Mutating a nanobody against a Ferroglobus serine/threonine protein kinase

The target is a serine/threonine protein kinase from Ferroglobus, possibly just one domain of it: MPKGRHSVVEFKNGVAVKKFKKELKLNFWKEAYFLTILQPFKFVPRLYKVYPEKLEIHMERLEGIPIGKYIENGFDERVLEALKICRILDRLGINKEEMTHPDKHVIIGERVWFIDFERGVLREKPANVTQFSIYLAKKLGKNDWGGLSSLLRNYKRRFDEESFKKILEFFTR

The binder starts as this nanobody, numbered sequentially along its chain: DVQLQESGGGLVQAGGSLRLSCAASGSVSSLYVMGWWRQAPGKEREFVARIVIQGLINLADSVKGRFTISIDSAENTLALQMNRLKPEDTAVYYCFAANLFEYWGQGTQVTVSS

All structures and outcomes here come from calculation, and none has been measured in an experiment.

What does Ile57→Val do in the binder's CDR2, where the isoleucine only grazes target Leu122? The mutation is predicted to be neutral, so the starting design remains the running best. Valine keeps the same faint contact, suggesting that the methyl group it lacks contributes little.

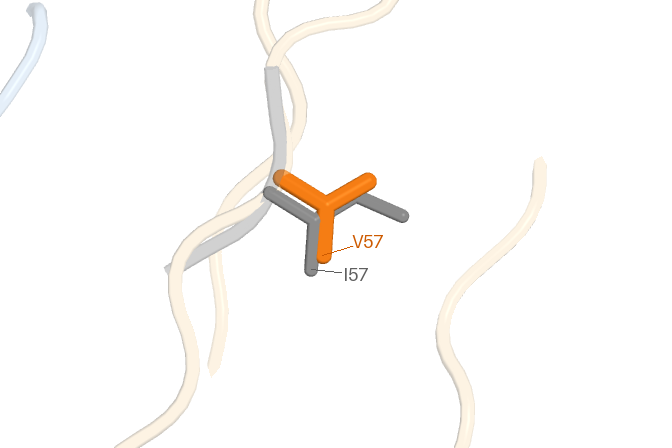
Ile57→Val, with no target residue near enough to draw; close-ups show old side chains in gray, new ones in orange and target residues in blue. In every panel, a dashed line is a polar contact in that particular model; the description keeps to bonds found in a majority of the models.

How does Asn58→Ser/Glu102→Ile fare? Asn58, in CDR2, hydrogen-bonds to the backbone of target Arg123. Glu102, in CDR3, forms salt bridges with target Arg87 and Arg91 and a hydrogen bond to the backbone of target Glu161. The calculation strongly disfavors this mutant and cannot place it reliably on the target. Losing the salt bridges is a plausible cause, though the two mutations cannot be judged separately.

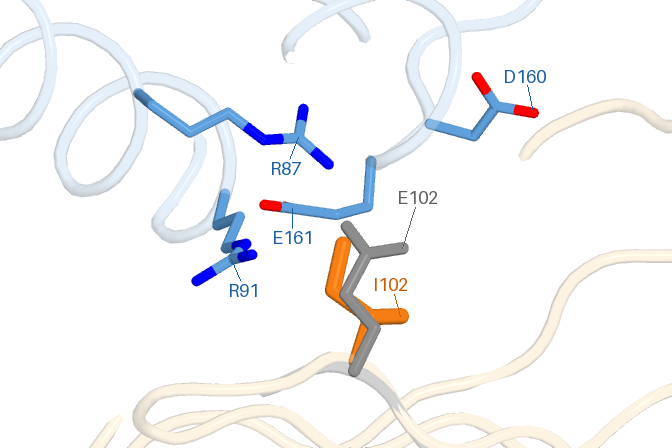
Glu102→Ile, overlaid on the earlier pose, with target Arg87, Arg91, Asp160 and Glu161.

What follows from Arg50→Ser? This CDR2 arginine hydrogen-bonds to the backbone of target Arg91, Arg123 and Glu124 while resting against Leu92 and Gly93. The mutation is predicted to be highly deleterious, leaving no dependable model of the complex. Serine is probably too short, and has too few hydrogen-bond donors, to tie those two stretches of backbone together.

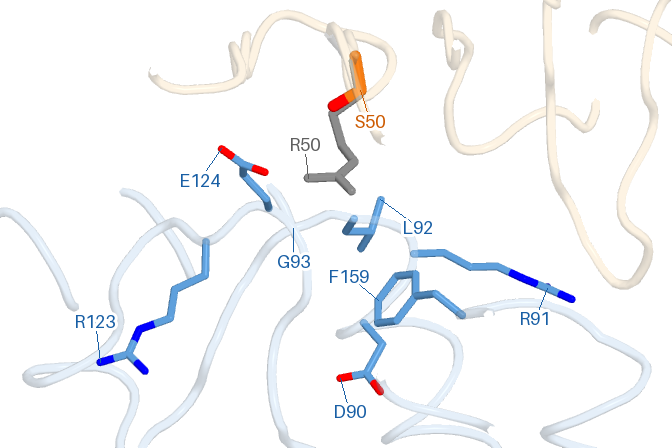
Arg50→Ser, overlaid on the earlier pose, with target residues including Arg91, Arg123 and Glu124.

What about Arg50→Trp/Leu56→Val, which replaces that same arginine along with a CDR2 leucine lying against target Tyr33, Ile94 and Leu122? This mutant is disfavored by the calculation, and its position on the target is uncertain. Tryptophan offers bulk but only one side-chain donor, so it is unlikely to reproduce arginine's hydrogen bonds. The shorter valine may also cost some packing.

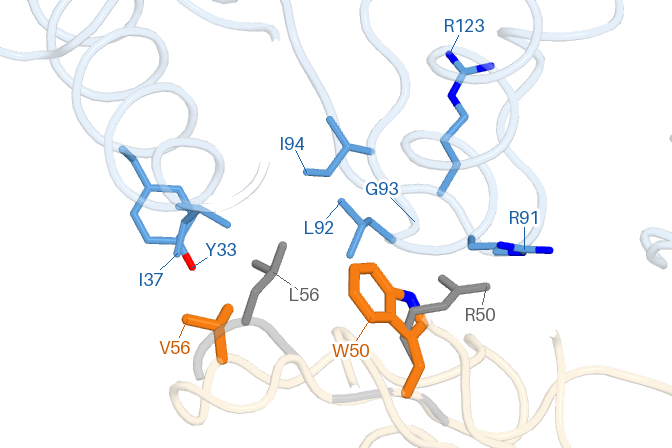
Arg50→Trp/Leu56→Val, overlaid on the earlier pose, with target residues including Tyr33, Arg91, Ile94 and Arg123.

What happens with Glu102→His alone, at the binder position that pairs with target Arg87 and Arg91? The predicted effect is strongly deleterious, and no trustworthy pose emerges. Histidine can make hydrogen bonds but carries no negative charge, which suggests that polarity alone does not satisfy the two arginines.

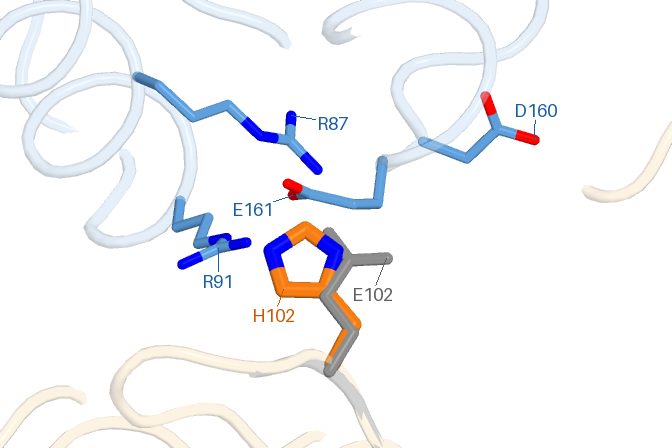
Glu102→His, overlaid on the earlier pose, with target Arg87, Arg91, Asp160 and Glu161.

How does the binder respond to Asn58→Thr, at the residue that hydrogen-bonds to the backbone of target Arg123? The calculation favors the mutation, and it enters the running best. Threonine gives up the hydrogen bond and only brushes target Leu122 and Arg123, so the contacts do not explain the gain. Its branched side chain may suit the binder's local strand conformation.

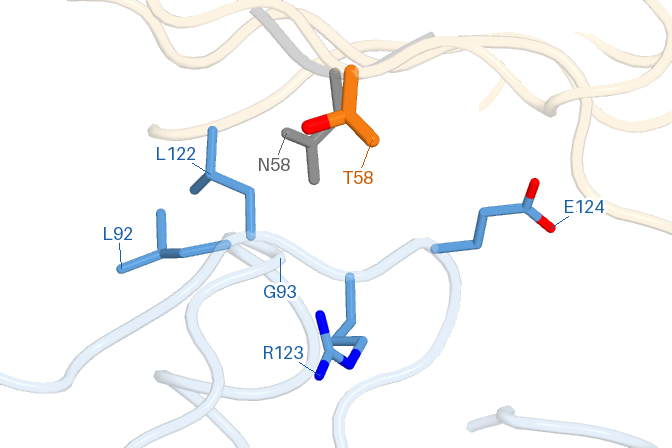
Asn58→Thr with target Leu92, Gly93, Leu122, Arg123 and Glu124.

What comes of Thr58→Ser/Leu100→Gly? Thr58 lightly touches target Leu122 and Arg123, and Leu100, in CDR3, has only marginal contact with target Arg91. The pair is strongly disfavored by the calculation, with no reliable binding arrangement. Such faint contacts hardly account for so large a loss. Glycine may loosen CDR3, or serine may support its strand less well than threonine.

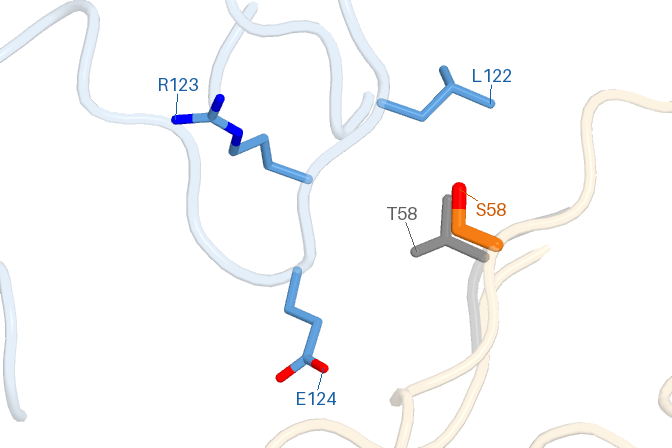
Thr58→Ser with target Leu122, Arg123 and Glu124.

What is the effect of Leu56→Pro, given that in the running best this leucine nestles against target Tyr33, Ile37 and Leu122? It is predicted to be beneficial and is carried forward with Thr58. Proline meets the same three hydrophobic residues. Since the partners are unchanged, the gain may come from its ring restraining CDR2 in a shape that fits this patch.

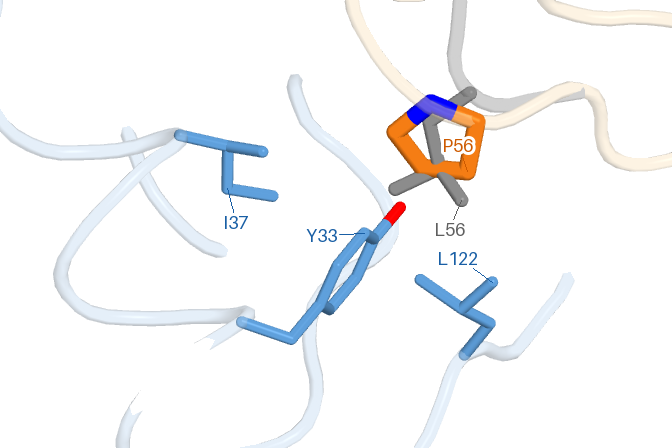
Leu56→Pro with target Tyr33, Ile37 and Leu122.

What does Leu59→Met change, at a CDR2 position that just reaches target Glu124? The calculation is indifferent to it, and Leu59 stays. Methionine makes the same glancing contact, as might be expected when one nonpolar side chain replaces another of similar size at the edge of an interface.

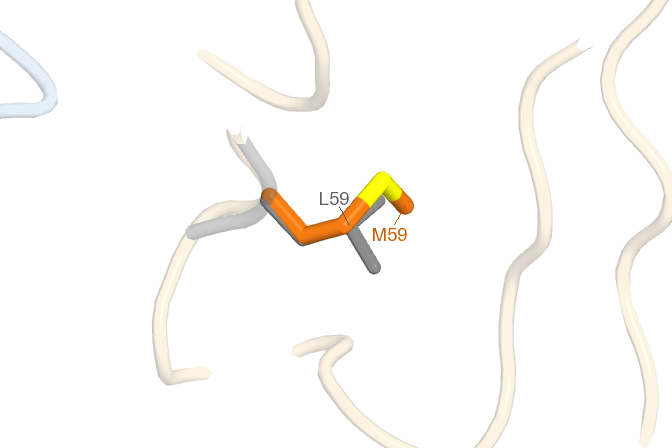
Leu59→Met, with no target residue near enough to draw.

How about Leu100→Tyr, where the binder's leucine skims target Arg91? This mutation is predicted to be neutral and is not kept. Tyrosine comes within reach of target Lys84 as well as Arg91, but both contacts are slight. There seems to be room for an aromatic ring without much for it to grip.

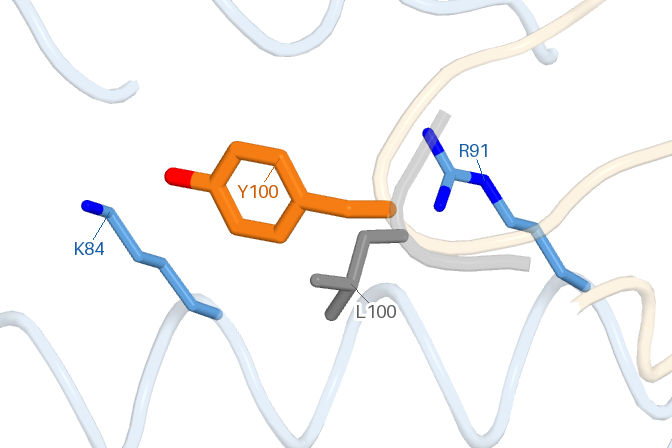
Leu100→Tyr with target Lys84 and Arg91.

Where does Tyr32→Lys/Glu102→Thr lead? Tyr32, in CDR1, sits against target Phe41, Ile88, Arg91 and Leu92 and hydrogen-bonds to Arg91, while Glu102 bridges target Arg87 and Arg91. The mutant is predicted to be severely deleterious, and the model finds no convincing way to dock it. Lysine would bring positive charge to a largely hydrophobic patch beside Arg91, and threonine cannot form salt bridges. Either could be enough.

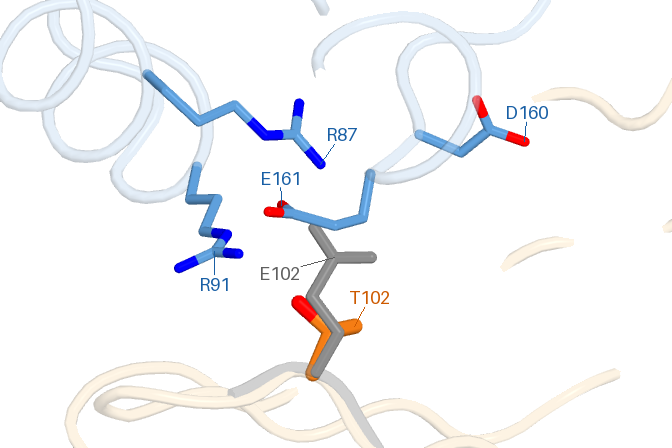
Glu102→Thr, overlaid on the earlier pose, with target Arg87, Arg91, Asp160 and Glu161.

And Tyr32→Val by itself, which puts a small hydrophobic residue where the ring meets target Phe41, Ile88, Arg91 and Leu92? The calculation disfavors it heavily, and the pose becomes unreliable. Hydrophobicity alone appears insufficient. Valine probably cannot span the patch, and it has no hydroxyl to offer Arg91.

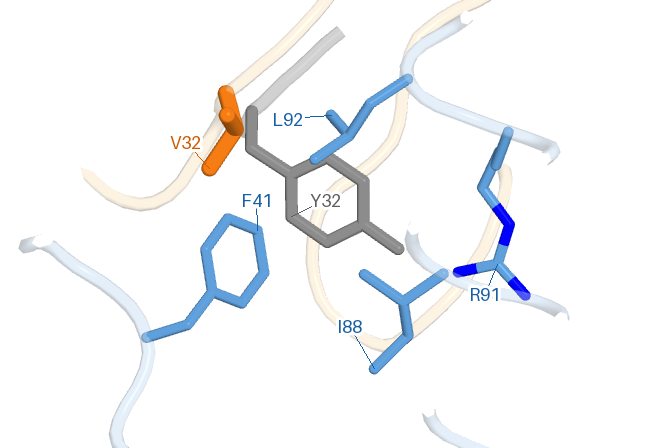
Tyr32→Val with target Phe41, Ile88, Arg91 and Leu92.

What results from Glu102→Gly, which removes the side chain that engages target Arg87, Arg91 and Glu161? It is predicted to be highly deleterious, again without a credible complex. Glycine adds flexibility, but what it shares with the isoleucine, histidine and threonine tried here is the lack of a carboxylate, making lost charge pairing the simplest explanation.

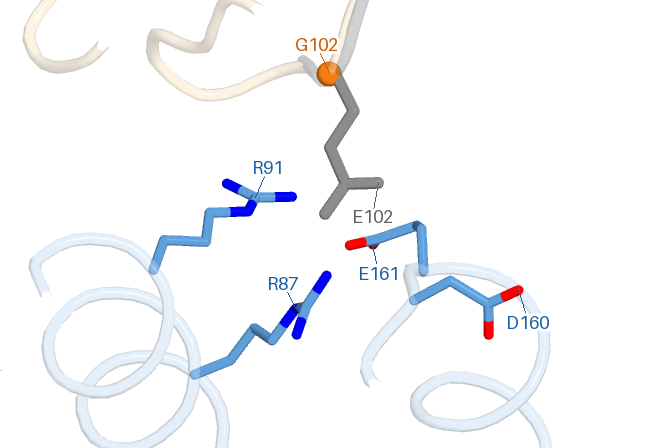
Glu102→Gly, overlaid on the earlier pose, with target Arg87, Arg91, Asp160 and Glu161.

How does Phe101→Ile/Glu102→Asp turn out in CDR3? Phe101 has no consistent contact with the target, whereas Glu102 holds the two salt bridges and lies close to the like-charged target Glu161. This mutant is favored by the calculation, and both mutations join Pro56 and Thr58 in the running best. Aspartate keeps the bridges to Arg87 and Arg91 and the hydrogen bond to Glu161's backbone, though it too sits near that residue's negative charge. Ile101 now leans on Glu161, and the backbone of binder Leu100 gains a hydrogen bond to Arg91. The loop may settle closer to the target, but neither mutation can be credited alone.

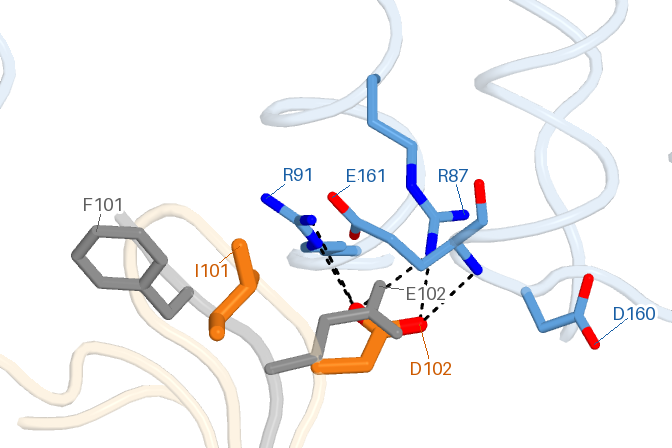
Phe101→Ile/Glu102→Asp with target Arg87, Arg91, Asp160 and Glu161.

What does Val52→Ala/Pro56→Leu do to CDR2, where Val52 presses on target Leu92 and Pro56 covers target Tyr33, Ile37 and Leu122? The combination is predicted to be deleterious and is dropped. Alanine scarcely reaches Leu92. Leucine contacts Ile94 and Leu122 but not Tyr33 or Ile37, and binder Gln54 takes up contact with Ile37. Thinner hydrophobic packing and the loss of proline's rigidity may both contribute.

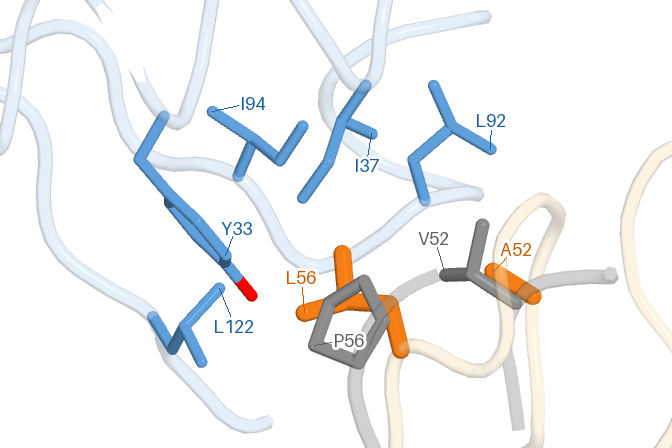
Val52→Ala/Pro56→Leu with target Tyr33, Ile37, Leu92, Ile94 and Leu122.

What happens with Arg50→Lys, which keeps a positive charge at the position bonded to the backbone of target Arg91, Arg123 and Glu124? The calculation strongly disfavors it and yields no well-defined pose. Together with the serine and tryptophan mutants, this suggests that the site needs arginine's broad, flat guanidinium group, which can donate hydrogen bonds over a wider span than lysine's single amino group.

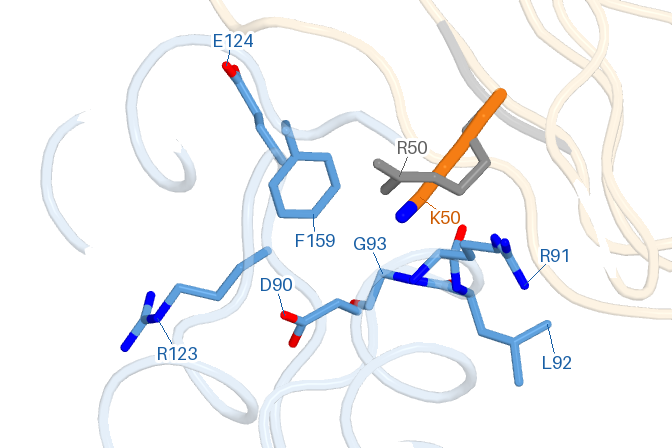
Arg50→Lys, overlaid on the earlier pose, with target residues including Arg91, Arg123 and Glu124.

How does Val33→Trp/Thr58→Phe fare, when the binder's Val33, in CDR1, only grazes target Arg91 and its Thr58 only grazes target Leu122? A large deleterious effect is predicted, and the binder can no longer be positioned with confidence. The original contacts are too slight to explain this. One or both rings may crowd the interface or disturb neighboring binder residues.

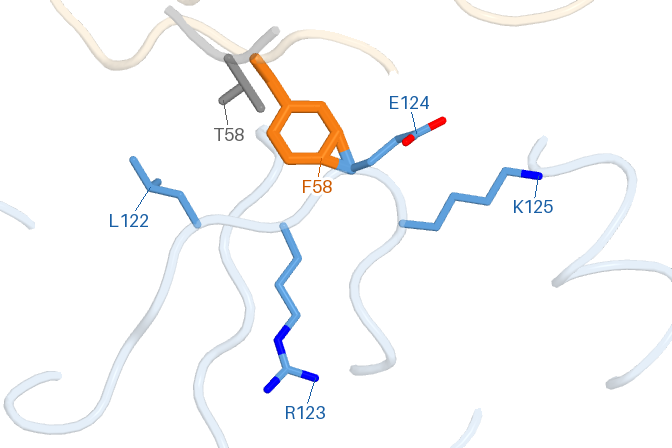
Thr58→Phe with target Leu122, Arg123, Glu124 and Lys125.

The best design overall carries Leu56→Pro/Asn58→Thr/Phe101→Ile/Glu102→Asp. It is strongly favored over the start by the calculation, and its interface is modelled with confidence: DVQLQESGGGLVQAGGSLRLSCAASGSVSSLYVMGWWRQAPGKEREFVARIVIQGPITLADSVKGRFTISIDSAENTLALQMNRLKPEDTAVYYCFAANLIDYWGQGTQVTVSS

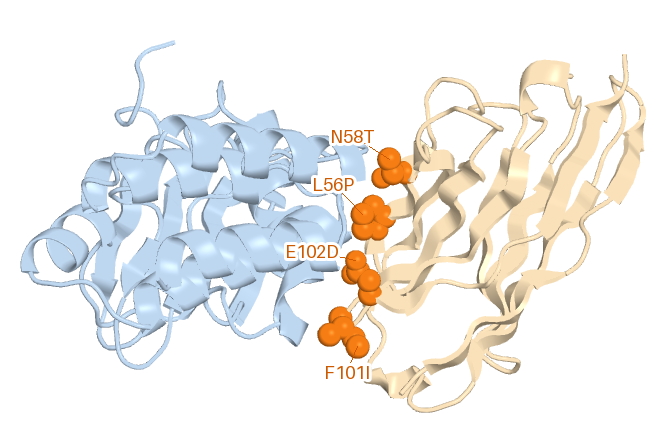
The final complex, with the target in pale blue, the binder in pale orange and the side chains that differ from the start as orange spheres.

What, then, does this target want from a binder? The predictions favor an interface built around target Arg91 and held by three binder positions. Position 32 is best served by tyrosine, which covers target Phe41, Ile88 and Leu92 and hydrogen-bonds to Arg91. Position 50 calls for arginine, to link the target backbone at Arg91, Arg123 and Glu124. Position 102 needs a carboxylate facing target Arg87 and Arg91, and the best design supplies it with aspartate next to Ile101. The binder backbone at Asn99 and Leu100 adds further hydrogen bonds to Arg91.

Around this core, the predictions favor proline at 56 against the target's Tyr33, Ile37 and Leu122, and threonine at 58, with Val52 retained against target Leu92. Binder framework residues also take part, though none was varied: Trp37 meets target Lys125 and Phe159, Glu44 pairs with target Arg157, and Phe47 and Asp61 contact target Glu124. Positions 57, 59 and 100 tolerate valine, methionine and tyrosine respectively, without predicted gain.

The changes to avoid are replacing Arg50, even with lysine, removing the negative charge at 102, and trading Tyr32 for a small or charged residue. The predictions also count against shrinking 58 and 100 together or putting large rings at both 33 and 58, so a residue with little target contact is not necessarily free to change.